# Designing a nanobody against a zebrafish Ig-like domain

A glycine has no side chain to offer a binder, but it leaves its backbone open to close approach. One such glycine sat in the site explored here, on the Ig-like domain of zebrafish leucine-rich repeat and fibronectin type III domain-containing protein 1-like protein.

The target sequence: PPVITRKSPKTFAMEGQPTSLKCKANGDPDPDVHWISPEGRLIANTSRTLSFSNGSLEINITSLKDTGIFTCIASNAAGESTGTVELVVS

The starting nanobody, 116 residues long: EVQLQASGGGLVQAGGSLRLSCAASRSLFSSPYMGWYRQAPGKQRELVASIIGGHITFYPDSVKGRFAISRDNAENTVYLQMNSLKPEDTAVYYCNTVYVRGGEFWGQGTQVTVSS

The two are predicted to dock like this:
């Protein structure tokens, strides 16, 4: 089963600027990492957000509404593991 | 390519229950995410339940404890069990799936009407 080994600490960002969140996981097989917004939505690739299977989440233009607790989910055939990352936007 | 069909809506009295279904026309194995949303007239569409993988779920406070999302073993159908329904739950209910690099796909809505 995957194990989350490193994730971003509480992160502060400014509205309108880029922000990056990280969630690193190890497992066999290598896990996929997905990100869930504070509202419970899967973060997909758009012009504003890029979610990478290696655990990076890039927010190109950060909004005040991005404030909250993001959940990263690391998964493979053996199971799933979750972690949380708090983002505060001012 | 993926087509979603929401069903199971109807008229129900307050305190009652309904079970909505969302069937996919093709396999959903490449999508880890299914969501249920609702939209009342004049309001924005809001998430009422989501499921990621087989069992990781999210609910807003307005429905927490009353609604339950689940996916069946075939992974082509997602359910929304709605209990203790209130008139404010009246809305068109939609399901969706989201792919990280393939976009969002939405089903046709199903009307839920809760009378007092």
């Amino acid at each position: 089963p995957p194990v989350i080994t490193r994730k971003s600490p509480k992160t502060f960002a400014m509205e309108g600027q880029p922000t990056s969140l990280k969630c690193k996981a190890n497992g066999d097989p290598d896990p996929d990492v997905h990100w869930i917004s504070p509202e419970g939505r899967l973060i997909a690739n758009t012009s504003r957000t890029l979610s990478f299977s290696n655990g990076s989440l890039e927010i190109n233009i950060t909004s005040l509404k991005d404030t909250g607790i993001f959940t990263c989910i690391a998964s493979n055939a053996a199971g799933e593991s979750t972690g949380t990352v708090e983002l505060v936007v001012s | 390519e993926v087509q979603l069909q929401a069903s199971g809506g109807g008229l129900v009295q307050a305190g009652g229950s309904l079970r909505l279904s969302c069937a996919a026309s093709r396999s959903l194995f490449s999508s880890p995410y299914m969501g249920w949303y609702r939209q009342a007239p004049g309001k924005q569409r809001e998430l009422v339940a989501s499921i990621i993988g087989g069992h990781i779920t999210f609910y807003p406070d307005s429905v927490k404890g009353r609604f339950a999302i689940s996916r069946d073993n075939a992974e082509n159908t997602v359910y929304l069990q709605m209990n203790s329904l209130k008139p404010e739950d009246t809305a068109v209910y939609y399901c969706n799936t989201v792919y990280v690099r393939g976009g969002e796909f939405w089903g046709q809505g199903t009307q839920v009407t809760v009378s007092s």

Residues are numbered sequentially along each chain, not by an antibody scheme. The glycine, target G40, lay in a loop and accepted a hydrogen bond from binder S50. Binder P32 and Y33 in CDR1, V98 in CDR3, and framework residues Y37 and L47 gathered around the same loop, while CDR2 extended over the target's strands at I36, I73, E80 and T82.

A script chose the mutations and applied each set to the best design so far, called the working design. Every structure below, like every gain, loss or unchanged result, was estimated by computer rather than measured.

1. Y33R with V100I gave a large predicted loss. Binder Y33 had rested against target R41 and L42, and V100 had made a backbone hydrogen bond to target N45. The variant could not be placed reliably. An arginine beside target R41 may have been repelled, though neither mutation was tested alone.

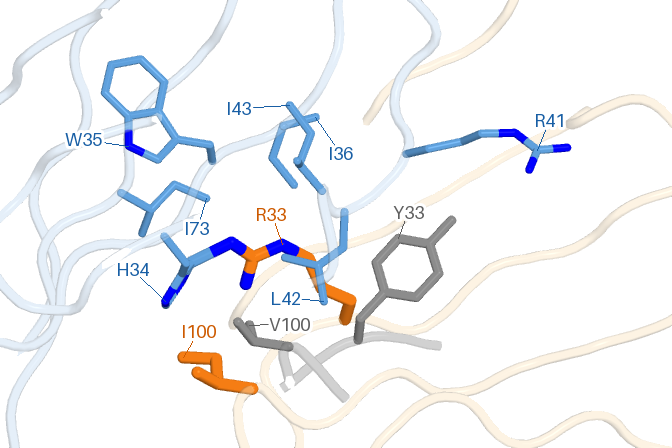
Y33R and V100I near target I36, R41 and L42, with old side chains in gray, new ones in orange and target residues in blue. These views use one predicted model apiece and draw its polar contacts as dashes; the discussion ignores those that don't recur across predictions.

2. With G54R and I56L, the modelled interaction got stronger. Binder G54 had only grazed target E80, whereas R54 lay against it, hydrogen-bonded to it through the binder backbone, and also bonded to the backbone of target A77. L56 sat more loosely than the isoleucine had, so the arginine, a good match for an acidic neighbour, seemed the likelier contributor. Both mutations entered the working design.

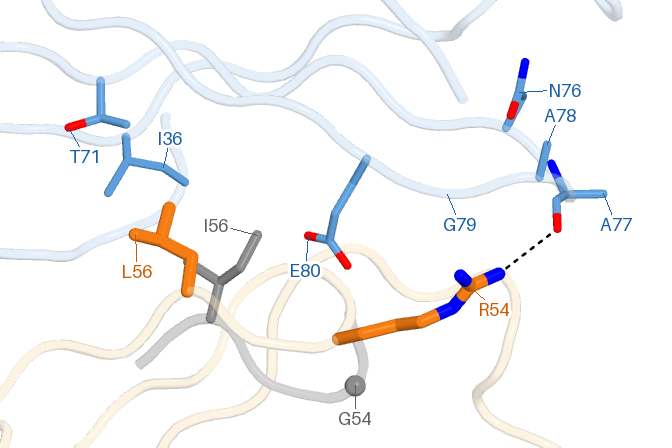
G54R and I56L beside target T71, A77 and E80.

3. P32I and I52V were predicted to stabilize the complex, and both were kept. Binder I32 retained target H34 and traded L42 for I73, while the smaller V52 still covered target I36 and I73. The nanobody shifted, letting its Y33 reach target I36 and hydrogen-bond to the G40 backbone, although V100 lost its bond to target N45. The pair may have fitted this hydrophobic patch more closely.

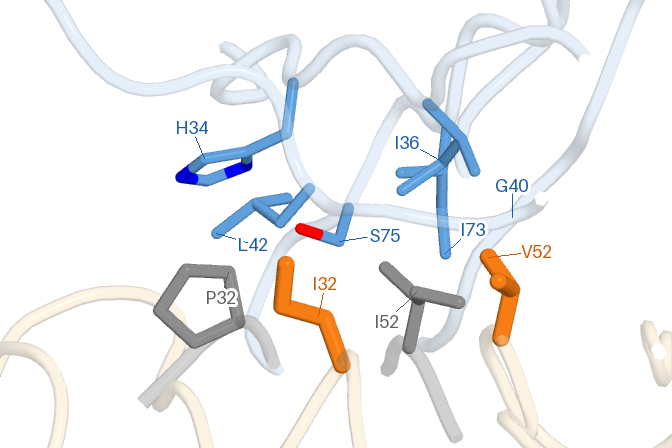
P32I and I52V with target H34, I36, L42 and I73.

4. I32P plus F58Y was expected to reduce affinity sharply. The restored proline lost target I73, and both Y33 and the new Y58 lost target I36. Binder R101 also gave up a salt bridge to target D32. V100 regained its bond to target N45, but that apparently could not offset the thinner hydrophobic packing.

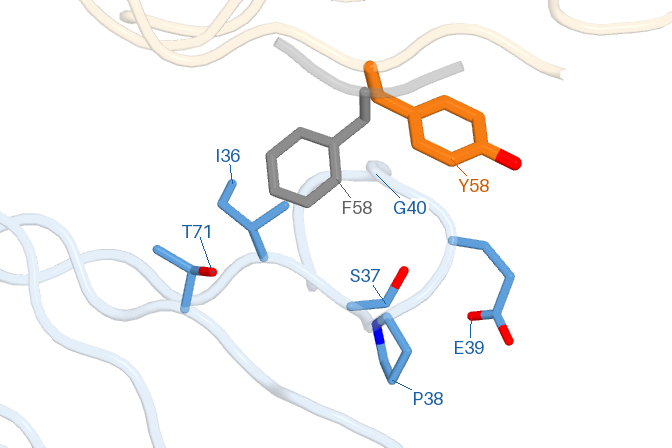
F58Y beside target I36, E39 and G40.

5. Y33K and V98M were predicted to be very harmful. No dependable binding arrangement emerged. Lysine removed the ring that had covered target I36, R41 and L42 and brought a positive charge near R41. Methionine may also have been too long for the spot where binder V98 met target L42.

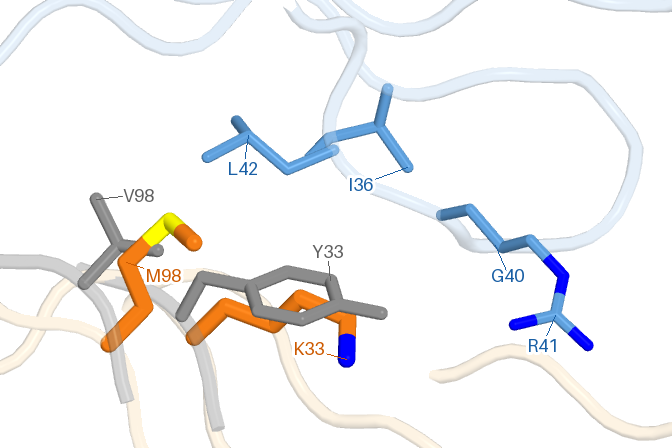
Y33K and V98M near target I36, R41 and L42.

6. The modelled interaction got weaker with Y33L and R101S. Binder L33 kept target I36 and L42 but lost R41 and the hydrogen bond to G40, and S101 dropped the salt bridge to target D32. Binder L56 settled against target T71. Leucine seemed to do only the hydrophobic part of the tyrosine's job, though this variant could not separate the two mutations.

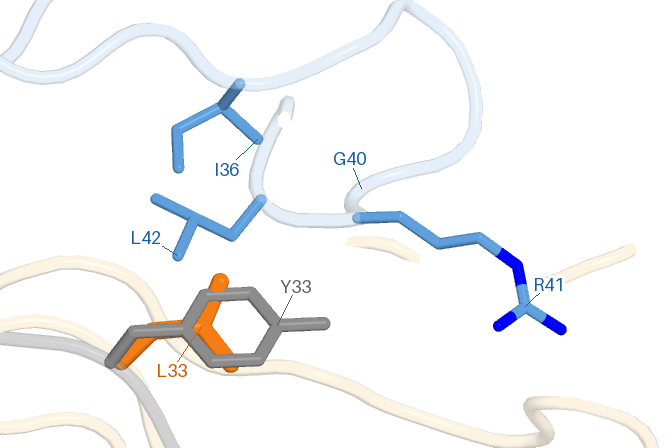
Y33L with target I36, G40, R41 and L42.

7. L56I with F58D was predicted to destabilize the complex severely. Binder L56 had merely brushed target T71, but F58 had lain across target I36, E39 and G40. The variant had no trustworthy structure, yet replacing that ring with a negative charge near E39 was a plausible cause.

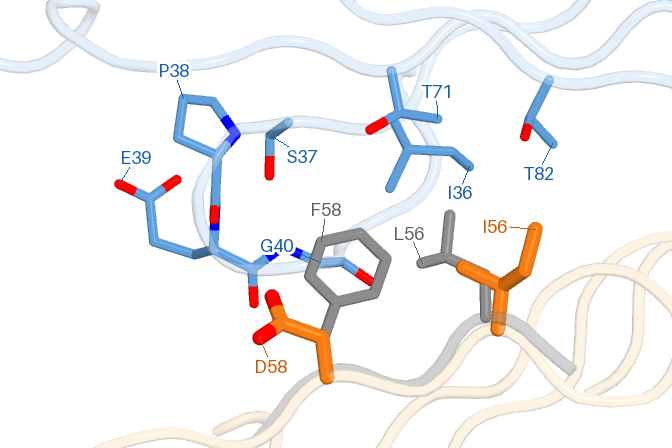
L56I and F58D, laid onto the earlier design's pose, near target I36, E39, G40 and T71.

8. V100F and R101V left predicted affinity about the same, so the working design stayed as it was. Binder F100 spread from target S75 onto N76 and A77, while V101 reduced the salt bridge with target D32 to a faint contact. Either the effects cancelled or neither mattered much.

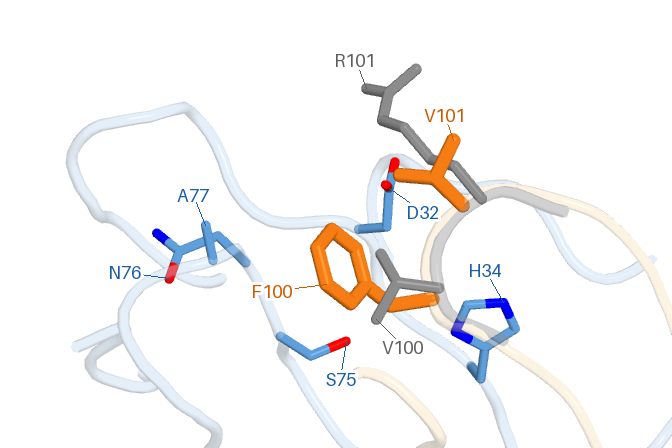
V100F and R101V beside target D32, S75, N76 and A77.

9. A steep predicted loss followed Y33R and V52F. The nanobody's position became uncertain. Arginine again removed the tyrosine's contacts with the target loop, and phenylalanine may have been too bulky where binder V52 had fitted against target I36 and I73.

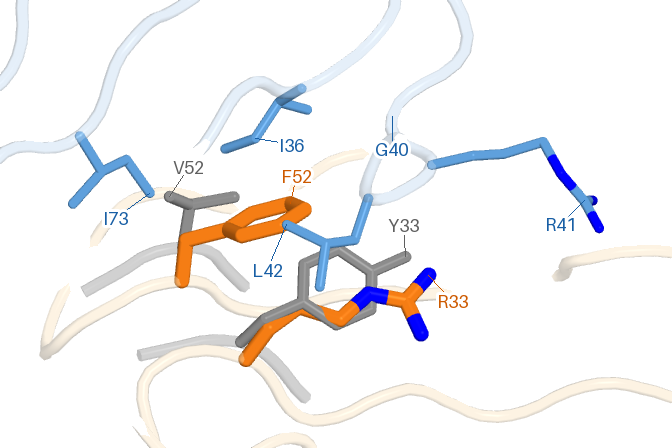
Y33R and V52F near target I36, R41 and I73.

10. Y33L with L56F made the modelled interaction far weaker. Binder L33 had still docked in variant 6, but this time no convincing complex formed. The difference suggested that a large ring at binder position 56, near target T71, added to the cost of losing the tyrosine.

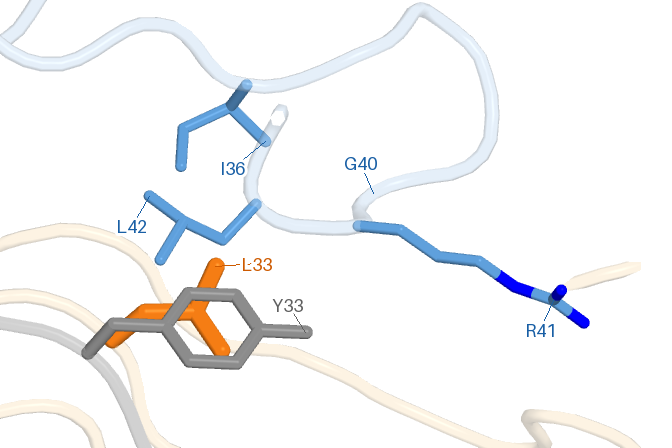
Y33L beside target I36, G40, R41 and L42.

11. S50L and V100N were expected to reduce affinity greatly. Leucine had no hydroxyl to replace the hydrogen bond from binder S50 to target G40, and its bulk may have crowded the loop. Asparagine put a polar group where V100 had touched target S75. Without a reliable structure, these explanations remained guesses.

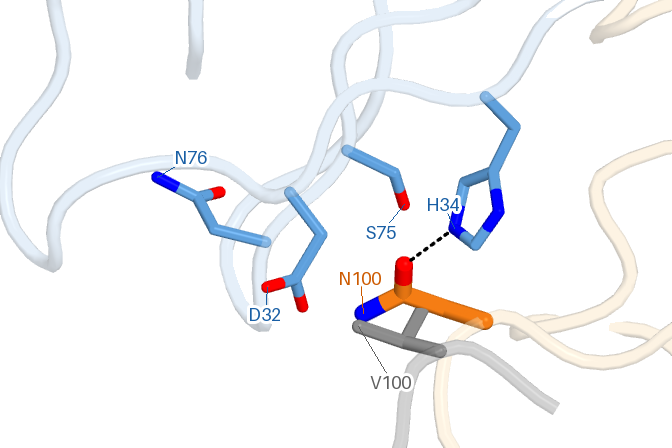
V100N near target H34, S75 and N76.

12. V100T and R101D were predicted to be harmless, but offered no clear gain and were not kept. Binder T100 stayed against target S75, and its backbone hydrogen-bonded to target H34. D101 made no lasting contact. As in variant 8, the salt bridge to target D32 looked dispensable, pointing to Y33L as the likelier problem in variant 6.

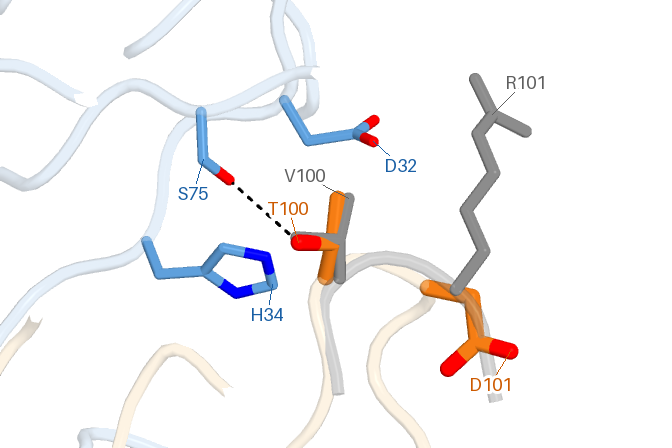
V100T and R101D with target D32, H34 and S75.

13. L56K and F58Y produced a predicted loss. Binder K56 leaned on target T71, and Y58 hydrogen-bonded to that threonine while keeping target I36, E39 and G40. These added contacts did not explain the result. One possibility was the cost of stripping water from the new polar groups.

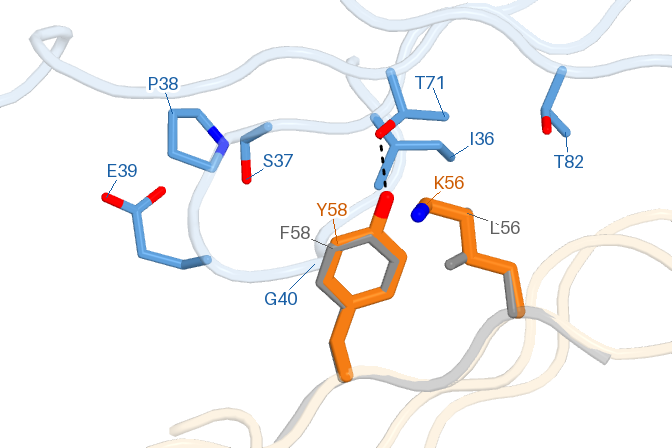
L56K and F58Y beside target I36, E39, G40 and T71.

14. F58T with V100I was predicted to be highly destabilizing. The variant found no well-defined place on the target. Threonine was probably too small to replace the ring over target I36, E39 and G40. Isoleucine near target S75 looked the milder change, although it had also been part of the loss in variant 1.

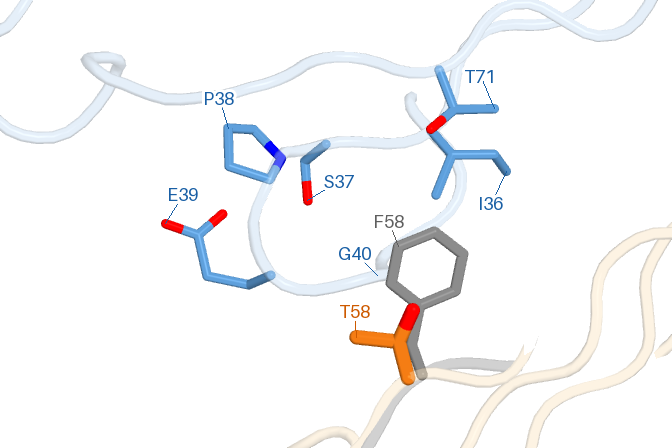
F58T near target I36, E39 and G40.

15. L28I and G102R were expected to enhance affinity, and both joined the working design. Neither position touched the target consistently before or after, so any effect was presumably indirect, perhaps through loop shape. Binder I32 picked up target L42, and V100 recovered its backbone bond to target N45. Meanwhile, binder Y33, F58 and R101 lost target I36, E39 and D32, respectively.

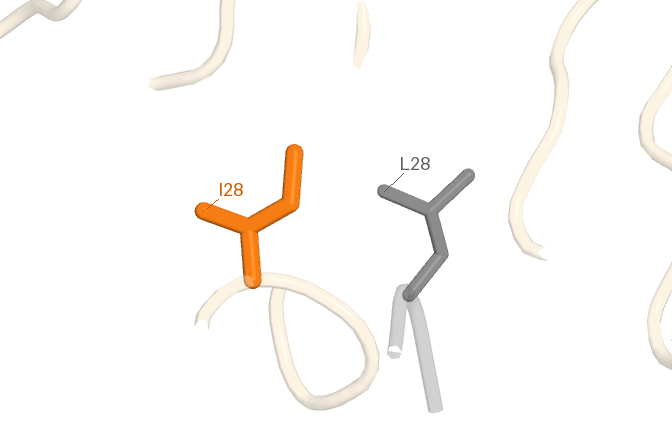
L28I, with the old binder laid onto the new pose and no target residue close enough to draw.

16. I32G and Y33F brought a large predicted loss. Glycine gave up the packing of binder I32 against target H34, L42 and I73. F33 kept target R41 and L42 but, lacking a hydroxyl, lost the hydrogen bond to G40, and binder L47 also left that glycine. Either mutation, or both, could have been responsible.

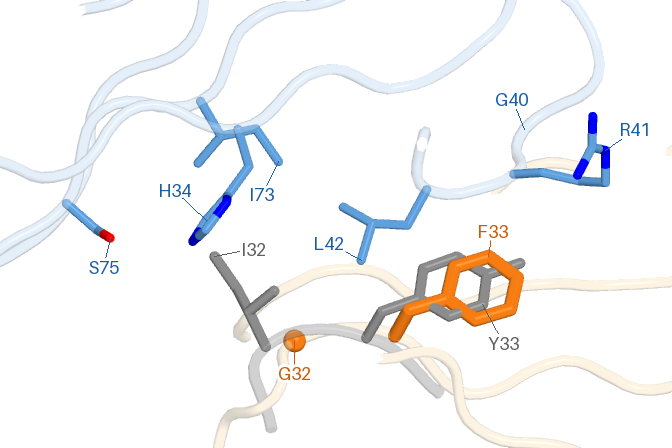
I32G and Y33F with target H34, G40, R41, L42 and I73.

17. With G53P and F58L, the modelled interaction became much weaker. Binder P53 met target T82, while L58 kept target G40 but lost I36. The nanobody moved: its I32 left target H34 and L42 for E80, and its R54 lost the backbone hydrogen bond to E80. Binder Y33 gained target I36 and a bond to the L42 backbone, apparently too little to compensate.

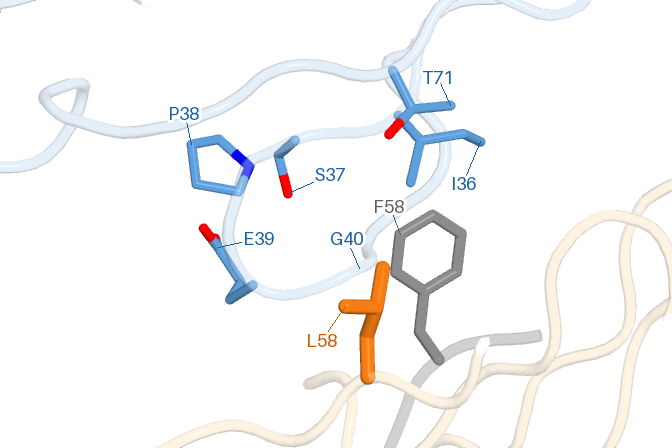
F58L beside target I36, E39 and G40.

18. Y33E and V52Y were predicted to be strongly harmful. No credible docking resulted. Glutamate might have complemented target R41 in charge, but it could not supply the ring that had rested on R41 and L42. Tyrosine at binder position 52 may also have crowded target I36 and I73.

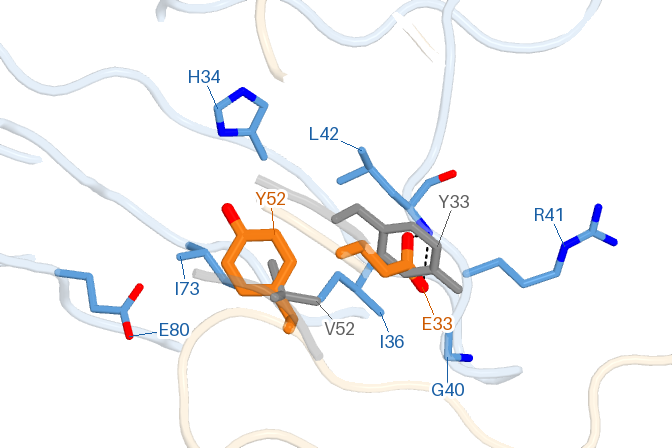
Y33E and V52Y near target I36, R41, L42 and I73.

The best design was variant 15, carrying L28I, P32I, I52V, G54R, I56L and G102R. Its interface was modelled with confidence, and its predicted gain over the start was large.

Its sequence: EVQLQASGGGLVQAGGSLRLSCAASRSIFSSIYMGWYRQAPGKQRELVASIVGRHLTFYPDSVKGRFAISRDNAENTVYLQMNSLKPEDTAVYYCNTVYVRRGEFWGQGTQVTVSS

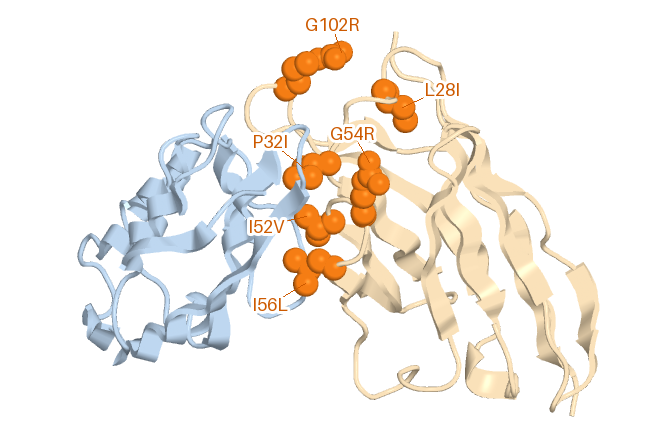
The whole final complex, with the target in pale blue, the binder in pale orange and side chains that differ from the start as orange spheres.

What did this target want from a binder? Because mutations came in pairs, preferences at single positions remained inferences. At the target's G40 to L42 loop, the predictions favored a tyrosine at binder position 33, combining a ring for packing with a hydroxyl for the G40 backbone. The small, polar S50 bonded to the same backbone, with binder Y37, L47 and V98 packed around the loop.

Over target H34, I36 and I73, they favored hydrophobic binder side chains of fitting size: isoleucine at 32, valine at 52 and phenylalanine at 58. Binder R54 suited target E80, alongside leucine at 56. Positions 100 and 101 tolerated some very different residues, and I28 with R102 helped without direct contact. The predictions argued against replacing binder Y33 or F58, especially with a charge, against shrinking I32, and against large side chains at 50 and 52 or an aromatic ring at 56.